The target is the cadherin domain of human cadherin-related family member 4.

Target sequence: LEQAQNITIPENLAPGSEVVQVQARGVDLRYEILSPVPSPLFSIGRADGVVRTTTPLELARTSGTAVSRLQVKAFEQGQLWASAKLNLTMNVQLVNLWPPRC

Starting minibinder sequence: SLLNVIKRRIRKLGLNFSDEDMSDLEGAYRFMDAVAKRAKKKGLSKSKIRKISRIRFELLDEVDKKNPDEKRVERLMMEVLRIL

Co-folded model of the target and the binder:
């Protein structure tokens, strides 16, 4: 099962900020990032599926990236291969500091 | 430290990844993905697949802890490699 989601986030999110919580169908799932590996901008909570920033996003954009794609897979206990795949498109929006939004 | 242990085991599976900035957990993901690929190619029994899956969950949960036990991580990785 494959799902897709588009998320827009501001560039000024602090590291550790929640972006989205993914949910796949199943019991006692564990979530993992399929790509990119390494994932320099985002992490995912293994049990809760909460995607968070890991680093200031402005650094990624100095390399010219305004769109970041994250593929996540979910595993059920007792299975060695993923039962679901989720495709996230993270649109990182440039933010002028007027007005600030902390 | 822990990532270096994981990278060493990934290399024993024949994978070559040059990015140094992956987290410990990402390294463990890569290790277990390589294991799963090998298990599929070898056609391991369902019993072995279930055992490897149990170890996968234990390994990834341990690596994800605030203070993972590096000895336990290494033992789990060696156990998986013995099953392959």

All structures and changes in binding described here are computational predictions, not measurements.

The predicted grip of the E26A design on the target tightens. Glu26, in the binder's third helix, lies against target Val37 and Pro38 and hydrogen-bonds to the Ser39 backbone. Alanine keeps only the Val37 contact, while binder Tyr29 gains contacts with target Leu34 and Val37. A small, uncharged residue may let the helix settle against this nonpolar patch. E26A becomes the reference, the design on which further substitutions are made and judged.

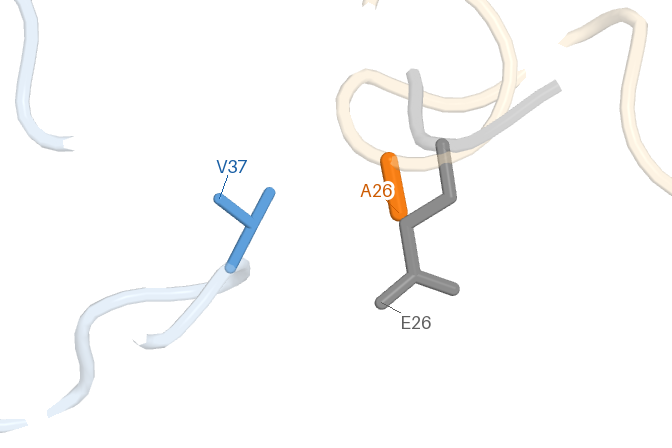
E26A beside target Val37, with the old binder superposed on the new pose, the old side chain gray, the new one orange and the target blue. Throughout, dashed lines are the polar contacts of just the one model drawn; the text counts only contacts that most of the models share.

A36K+F57N is classified by prediction as strongly affinity-reducing. In the reference, binder Ala36 in the third helix meets target Leu80, and Phe57 in the fourth helix rests on target Arg30, Phe75 and Gln77. The variant cannot be placed reliably. Losing the aromatic ring is a plausible cause, but this design does not separate the substitutions.

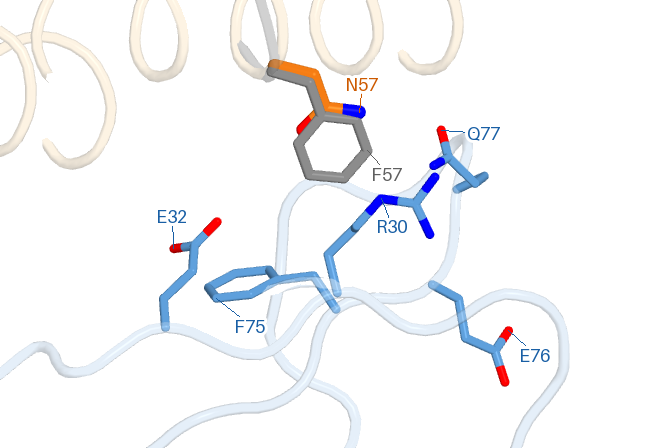
F57N superposed on the reference pose, near target Arg30, Phe75 and Gln77.

With A26V+A39W, modelled binding deteriorates sharply versus the reference. Both binder alanines lie in the third helix, Ala26 against target Val37 and Ala39 just grazing target Leu80. No dependable complex emerges, and either larger side chain could be crowding the interface.

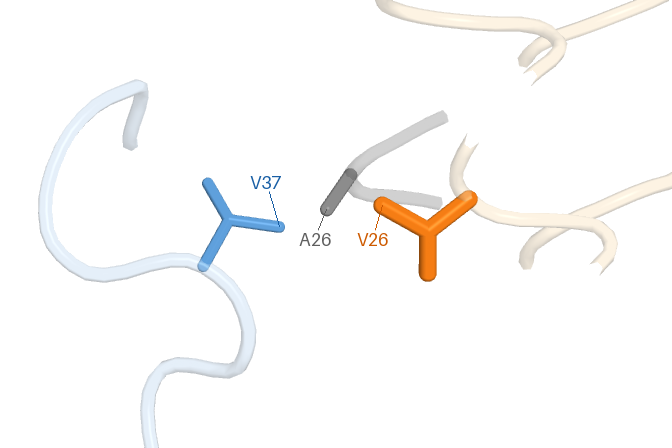
A26V overlaid on the reference pose beside target Val37.

Checked in silico, I52M looks neutral. Methionine, like the isoleucine it replaces in the binder's fourth helix, contacts target Leu80, which binder Arg56 now also reaches. One nonpolar side chain apparently serves as well as the other, and the reference is retained.

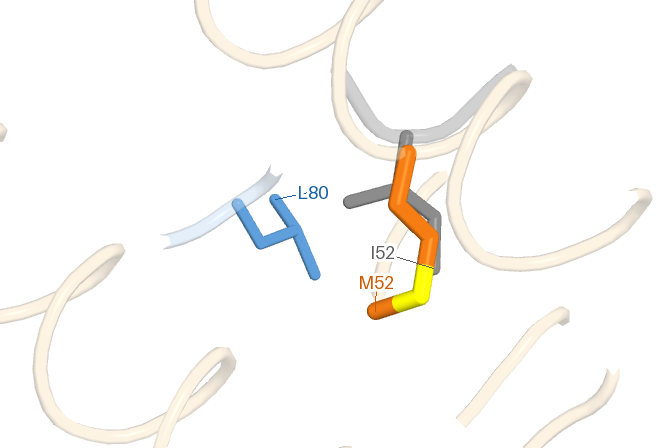
I52M beside target Leu80.

Scoring D24N+A36K suggests better predicted binding. Binder position 24, in a loop, makes no persistent target contact before or after. Lys36 preserves the alanine's contact with target Leu80 and adds a hydrogen bond to its backbone, making it the likelier contributor, although its effect is not isolated. The result also points to F57N as the earlier liability. Both substitutions enter the reference.

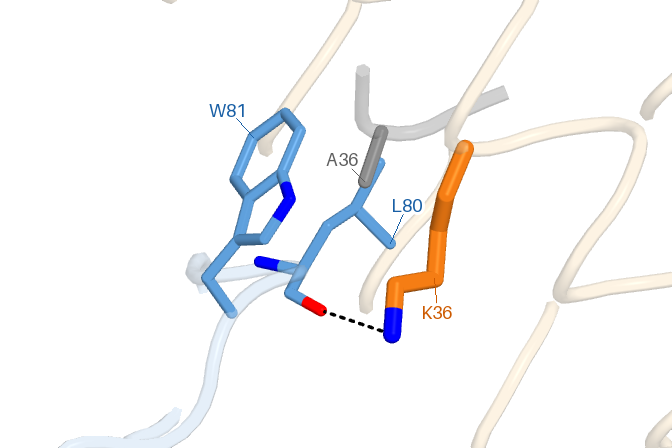
A36K beside target Leu80 and Trp81.

Under D61A, predicted affinity falls steeply. Asp61, in the binder's fourth helix, forms a salt bridge with target Arg46. Alanine cannot pair with that positive charge, and the design has no reliable pose, which suggests that the bridge helps anchor the helix.

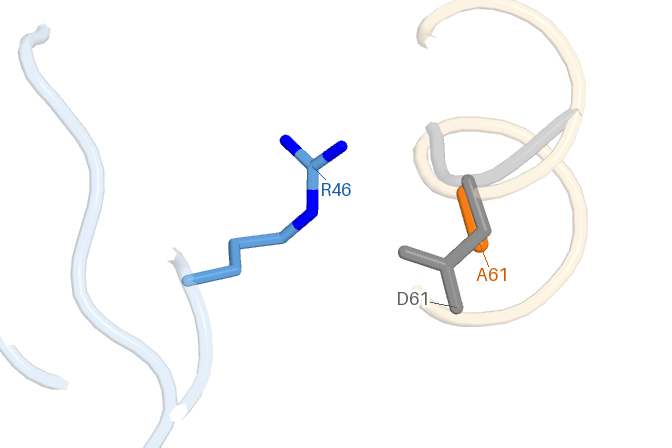
D61A superposed on the reference pose near target Arg46.

The modelled grip of the R56N design loosens greatly. Binder Arg56, also in the fourth helix, forms a salt bridge with target Glu32 and lies against Phe75. The shorter, neutral asparagine does neither and only brushes target Leu80, while binder Ser53 loses its packing against target Gln79. Both reach and charge may matter here.

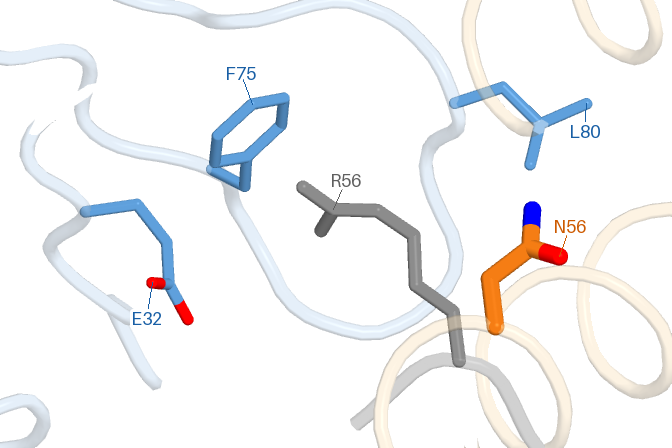
R56N with target Glu32, Phe75 and Leu80.

Y29H is computed to be affinity-enhancing. Tyr29, in the binder's third helix, touches target Glu32, Leu34 and Val37, whereas histidine touches only Val37. Binder Leu25 now also meets Val37, and binder Asp61 gains packing against target Arg46. However, binder Phe57 leaves target Gln77, and binder Arg56 approaches the similarly charged target Arg30. The smaller ring may allow a better overall seating, though these mixed changes do not clearly explain the gain. Y29H joins the reference.

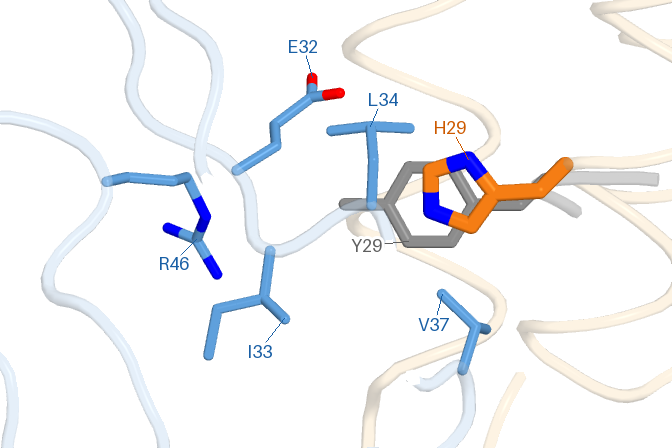
Y29H with target Glu32, Leu34, Val37 and Arg46.

In silico, I49R looks like a major downgrade. Ile49, in the binder's fourth helix, sits against target Leu80 and Trp81, and the arginine variant finds no well-defined placement. A charged group is probably ill suited to this hydrophobic pair.

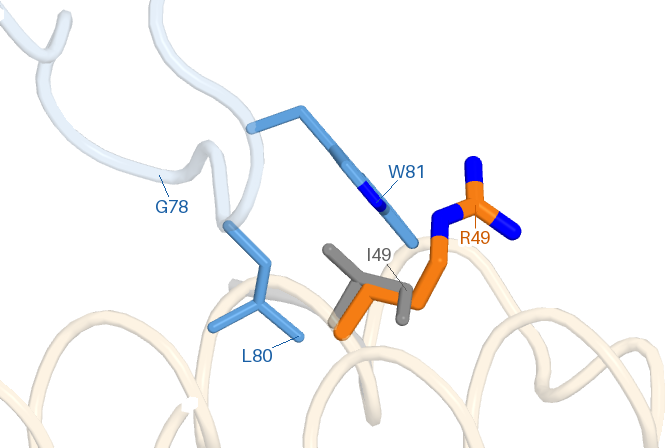
I49R overlaid on the reference pose near target Gly78, Leu80 and Trp81.

Scoring R50N+I52A suggests essentially unchanged predicted binding. In the binder's fourth helix, position 50 still contacts target Gly78 and position 52 still contacts target Leu80, which binder Arg56 also comes to touch. Neither original side chain seems essential, and the reference stands.

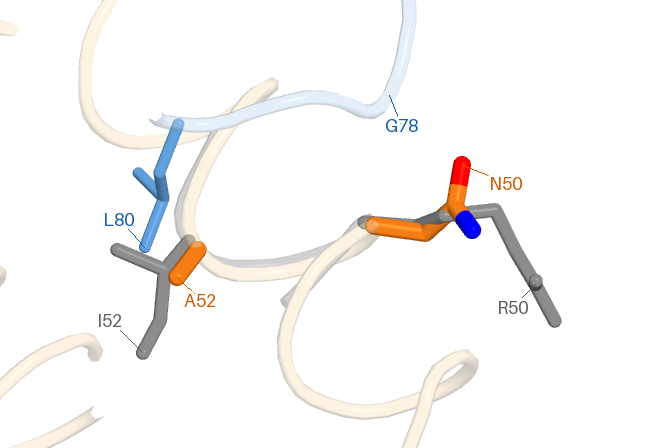
R50N+I52A beside target Gly78 and Leu80.

Under A26L+K36E, expected affinity drops sharply. Binder Leu26 rests on target Val37, which the alanine now only grazes, and Glu36 touches target Leu80 and Trp81 as the lysine does. Binder Leu60 gains contact with target Glu32 and binder Arg56 moves away from target Arg30, but binder Asp61 loses its packing against target Arg46. These contacts do not account for so large a loss; added bulk at 26 or charge reversal at 36 could be responsible.

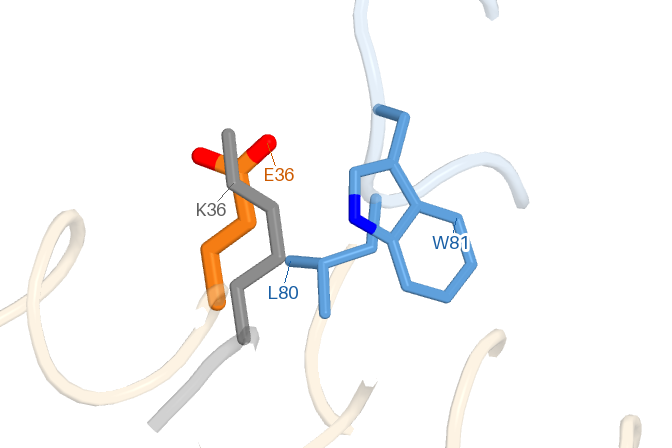
K36E beside target Leu80 and Trp81.

The predicted grip of the K36S+F57E design is far looser. The reference sets Lys36 against target Leu80 and Trp81, and Phe57 against target Arg30 and Phe75, whereas the variant has no trustworthy pose. Glutamate could in principle pair with Arg30, but it lacks the flat face that phenylalanine offers to an arginine or another ring. Either substitution may contribute.

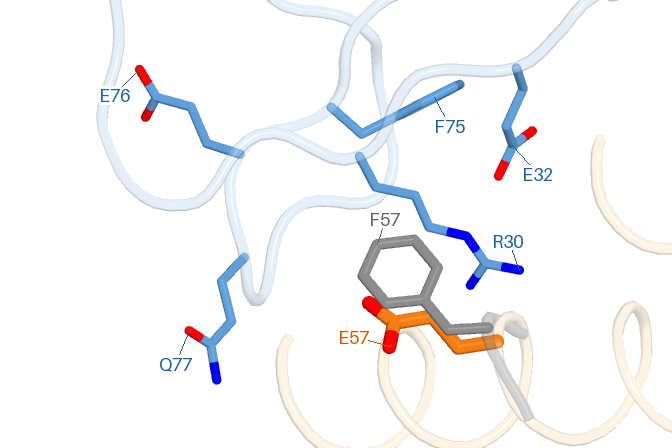
F57E near target Arg30, Glu32 and Phe75.

R56N, now made on the reference carrying His29, is again predicted to be strongly affinity-reducing. This time no convincing complex forms. Removing the charge near target Arg30 apparently does not compensate for losing the arginine's salt bridge to target Glu32 and its contact with Phe75.

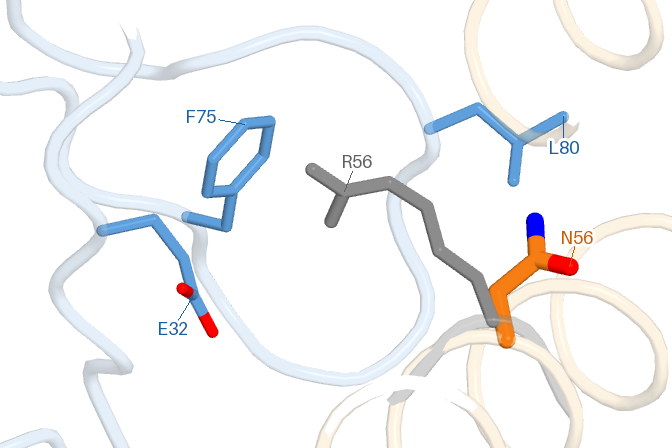
R56N near target Glu32, Phe75 and Leu80.

With K36Q, computed binding deteriorates greatly versus the reference. Binder Lys36 lies along target Leu80 and Trp81, and glutamine alone is enough to leave the pose uncertain. Lysine's long aliphatic stem or charged tip may suit this loop. Alanine supported a complex in earlier designs, however, so lysine is not required in every background.

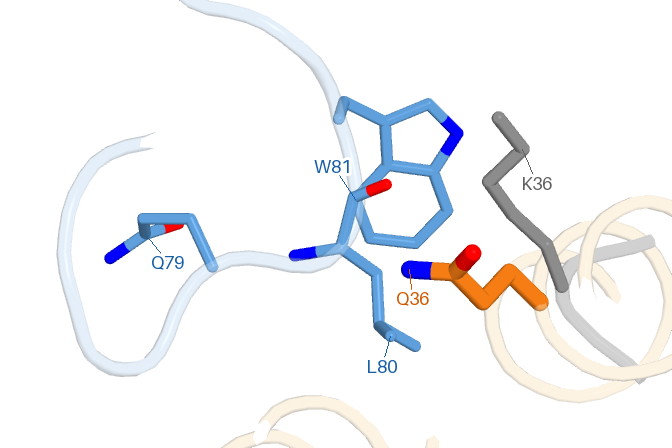
K36Q superposed on the reference pose near target Gln79, Leu80 and Trp81.

Assessed computationally, H29E+D61L looks like a severe downgrade. Binder His29 contacts target Val37, and Asp61 now bridges to target Arg30 as well as Arg46. The variant cannot be positioned with confidence. Loss of the aspartate may suffice, as with D61A, although a glutamate near nonpolar Val37 could add to the penalty.

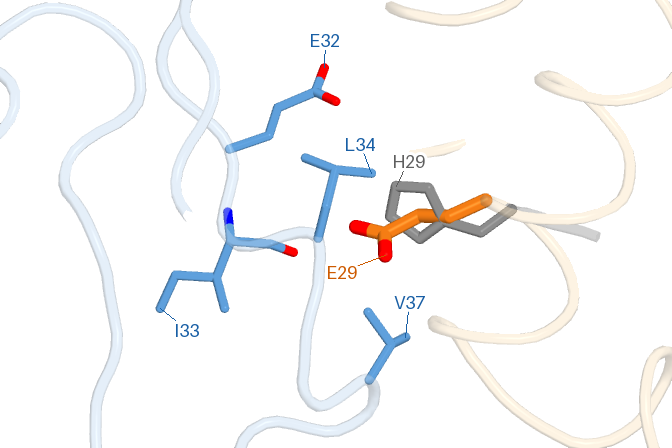
H29E overlaid on the reference pose near target Glu32, Leu34 and Val37.

Scoring L60Q suggests much poorer predicted binding. Leu60, in the binder's fourth helix, only skims target Arg30 and Glu32, yet glutamine leaves no reliable pose. Such light contacts do not explain the result; the leucine may instead support the binder's own fold.

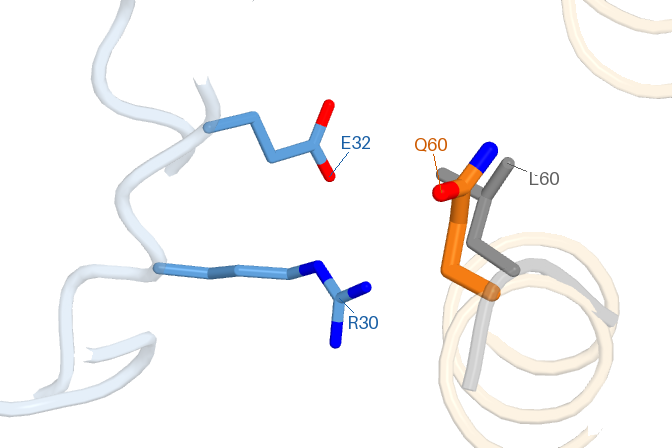
L60Q superposed on the reference pose near target Arg30 and Glu32.

Under K36F+F57E, modelled affinity goes down steeply. The binder gives up the lysine against target Leu80 and Trp81 and the ring against target Arg30 and Phe75, and its placement becomes uncertain. Every design replacing Phe57 fares badly, but each also changes position 36, so the importance of the ring remains an inference.

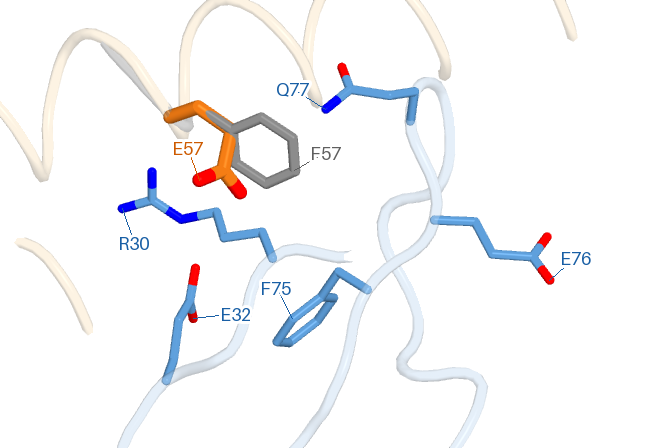
F57E overlaid on the reference pose near target Arg30, Phe75 and Gln77.

The predicted grip of the R56M design loosens. Methionine contacts target Leu80 instead of Glu32 and Phe75. Binder Met32 and Ser53 gain contacts with target Phe75 and Leu80 respectively, while binder Asp61 loses its packing against target Arg46. The loss is milder than with asparagine, suggesting that a long nonpolar chain recovers some packing but cannot replace the salt bridge.

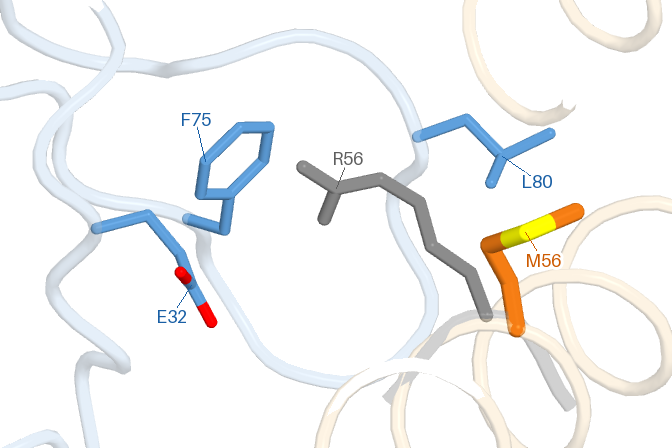
R56M with target Glu32, Phe75 and Leu80.

The best design overall is D24N+E26A+Y29H+A36K, which has a confidently modelled interface and is predicted to bind far better than the starting minibinder.

Final sequence: SLLNVIKRRIRKLGLNFSDEDMSNLAGAHRFMDAVKKRAKKKGLSKSKIRKISRIRFELLDEVDKKNPDEKRVERLMMEVLRIL

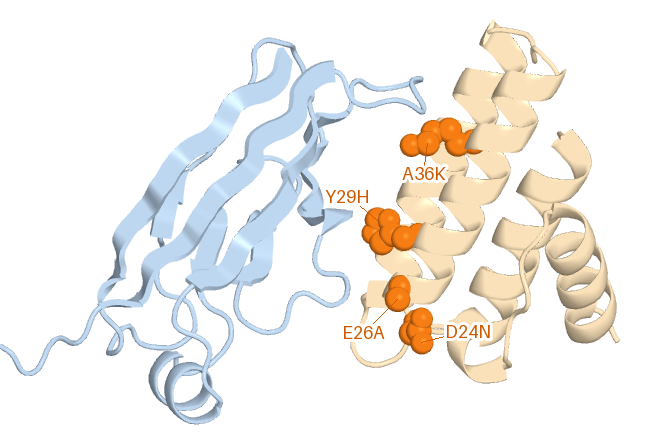
The final complex, with the target pale blue, the binder pale orange and the side chains that differ from the start as orange spheres.

The predictions favor a binder whose fourth helix complements the target's charges, with Arg56 reaching target Glu32 and Asp61 pairing with target Arg30 and Arg46. Between them, they favor leucine at 60 and probably an aromatic ring at 57, against target Arg30 and Phe75. At the target's Leu80 and Trp81, they prefer hydrophobic Ile49 and the long, basic Lys36. Binder Lys40 also touches Trp81, and Ser53 hydrogen-bonds to the backbone of target Gly78 and Gln79, but neither is tested by substitution. Near target Val37, smaller binder residues are preferred, alanine at 26 and histidine at 29, while positions 50 and 52 tolerate the changes tried.

The predictions argue against removing the charge at binder position 56 or 61, placing a charge at 49, or putting glutamine at 36 or 60. Added bulk at 26 or 39 and acidic residues at 29, 36 or 57 also appear unfavorable, although that evidence comes only from paired substitutions.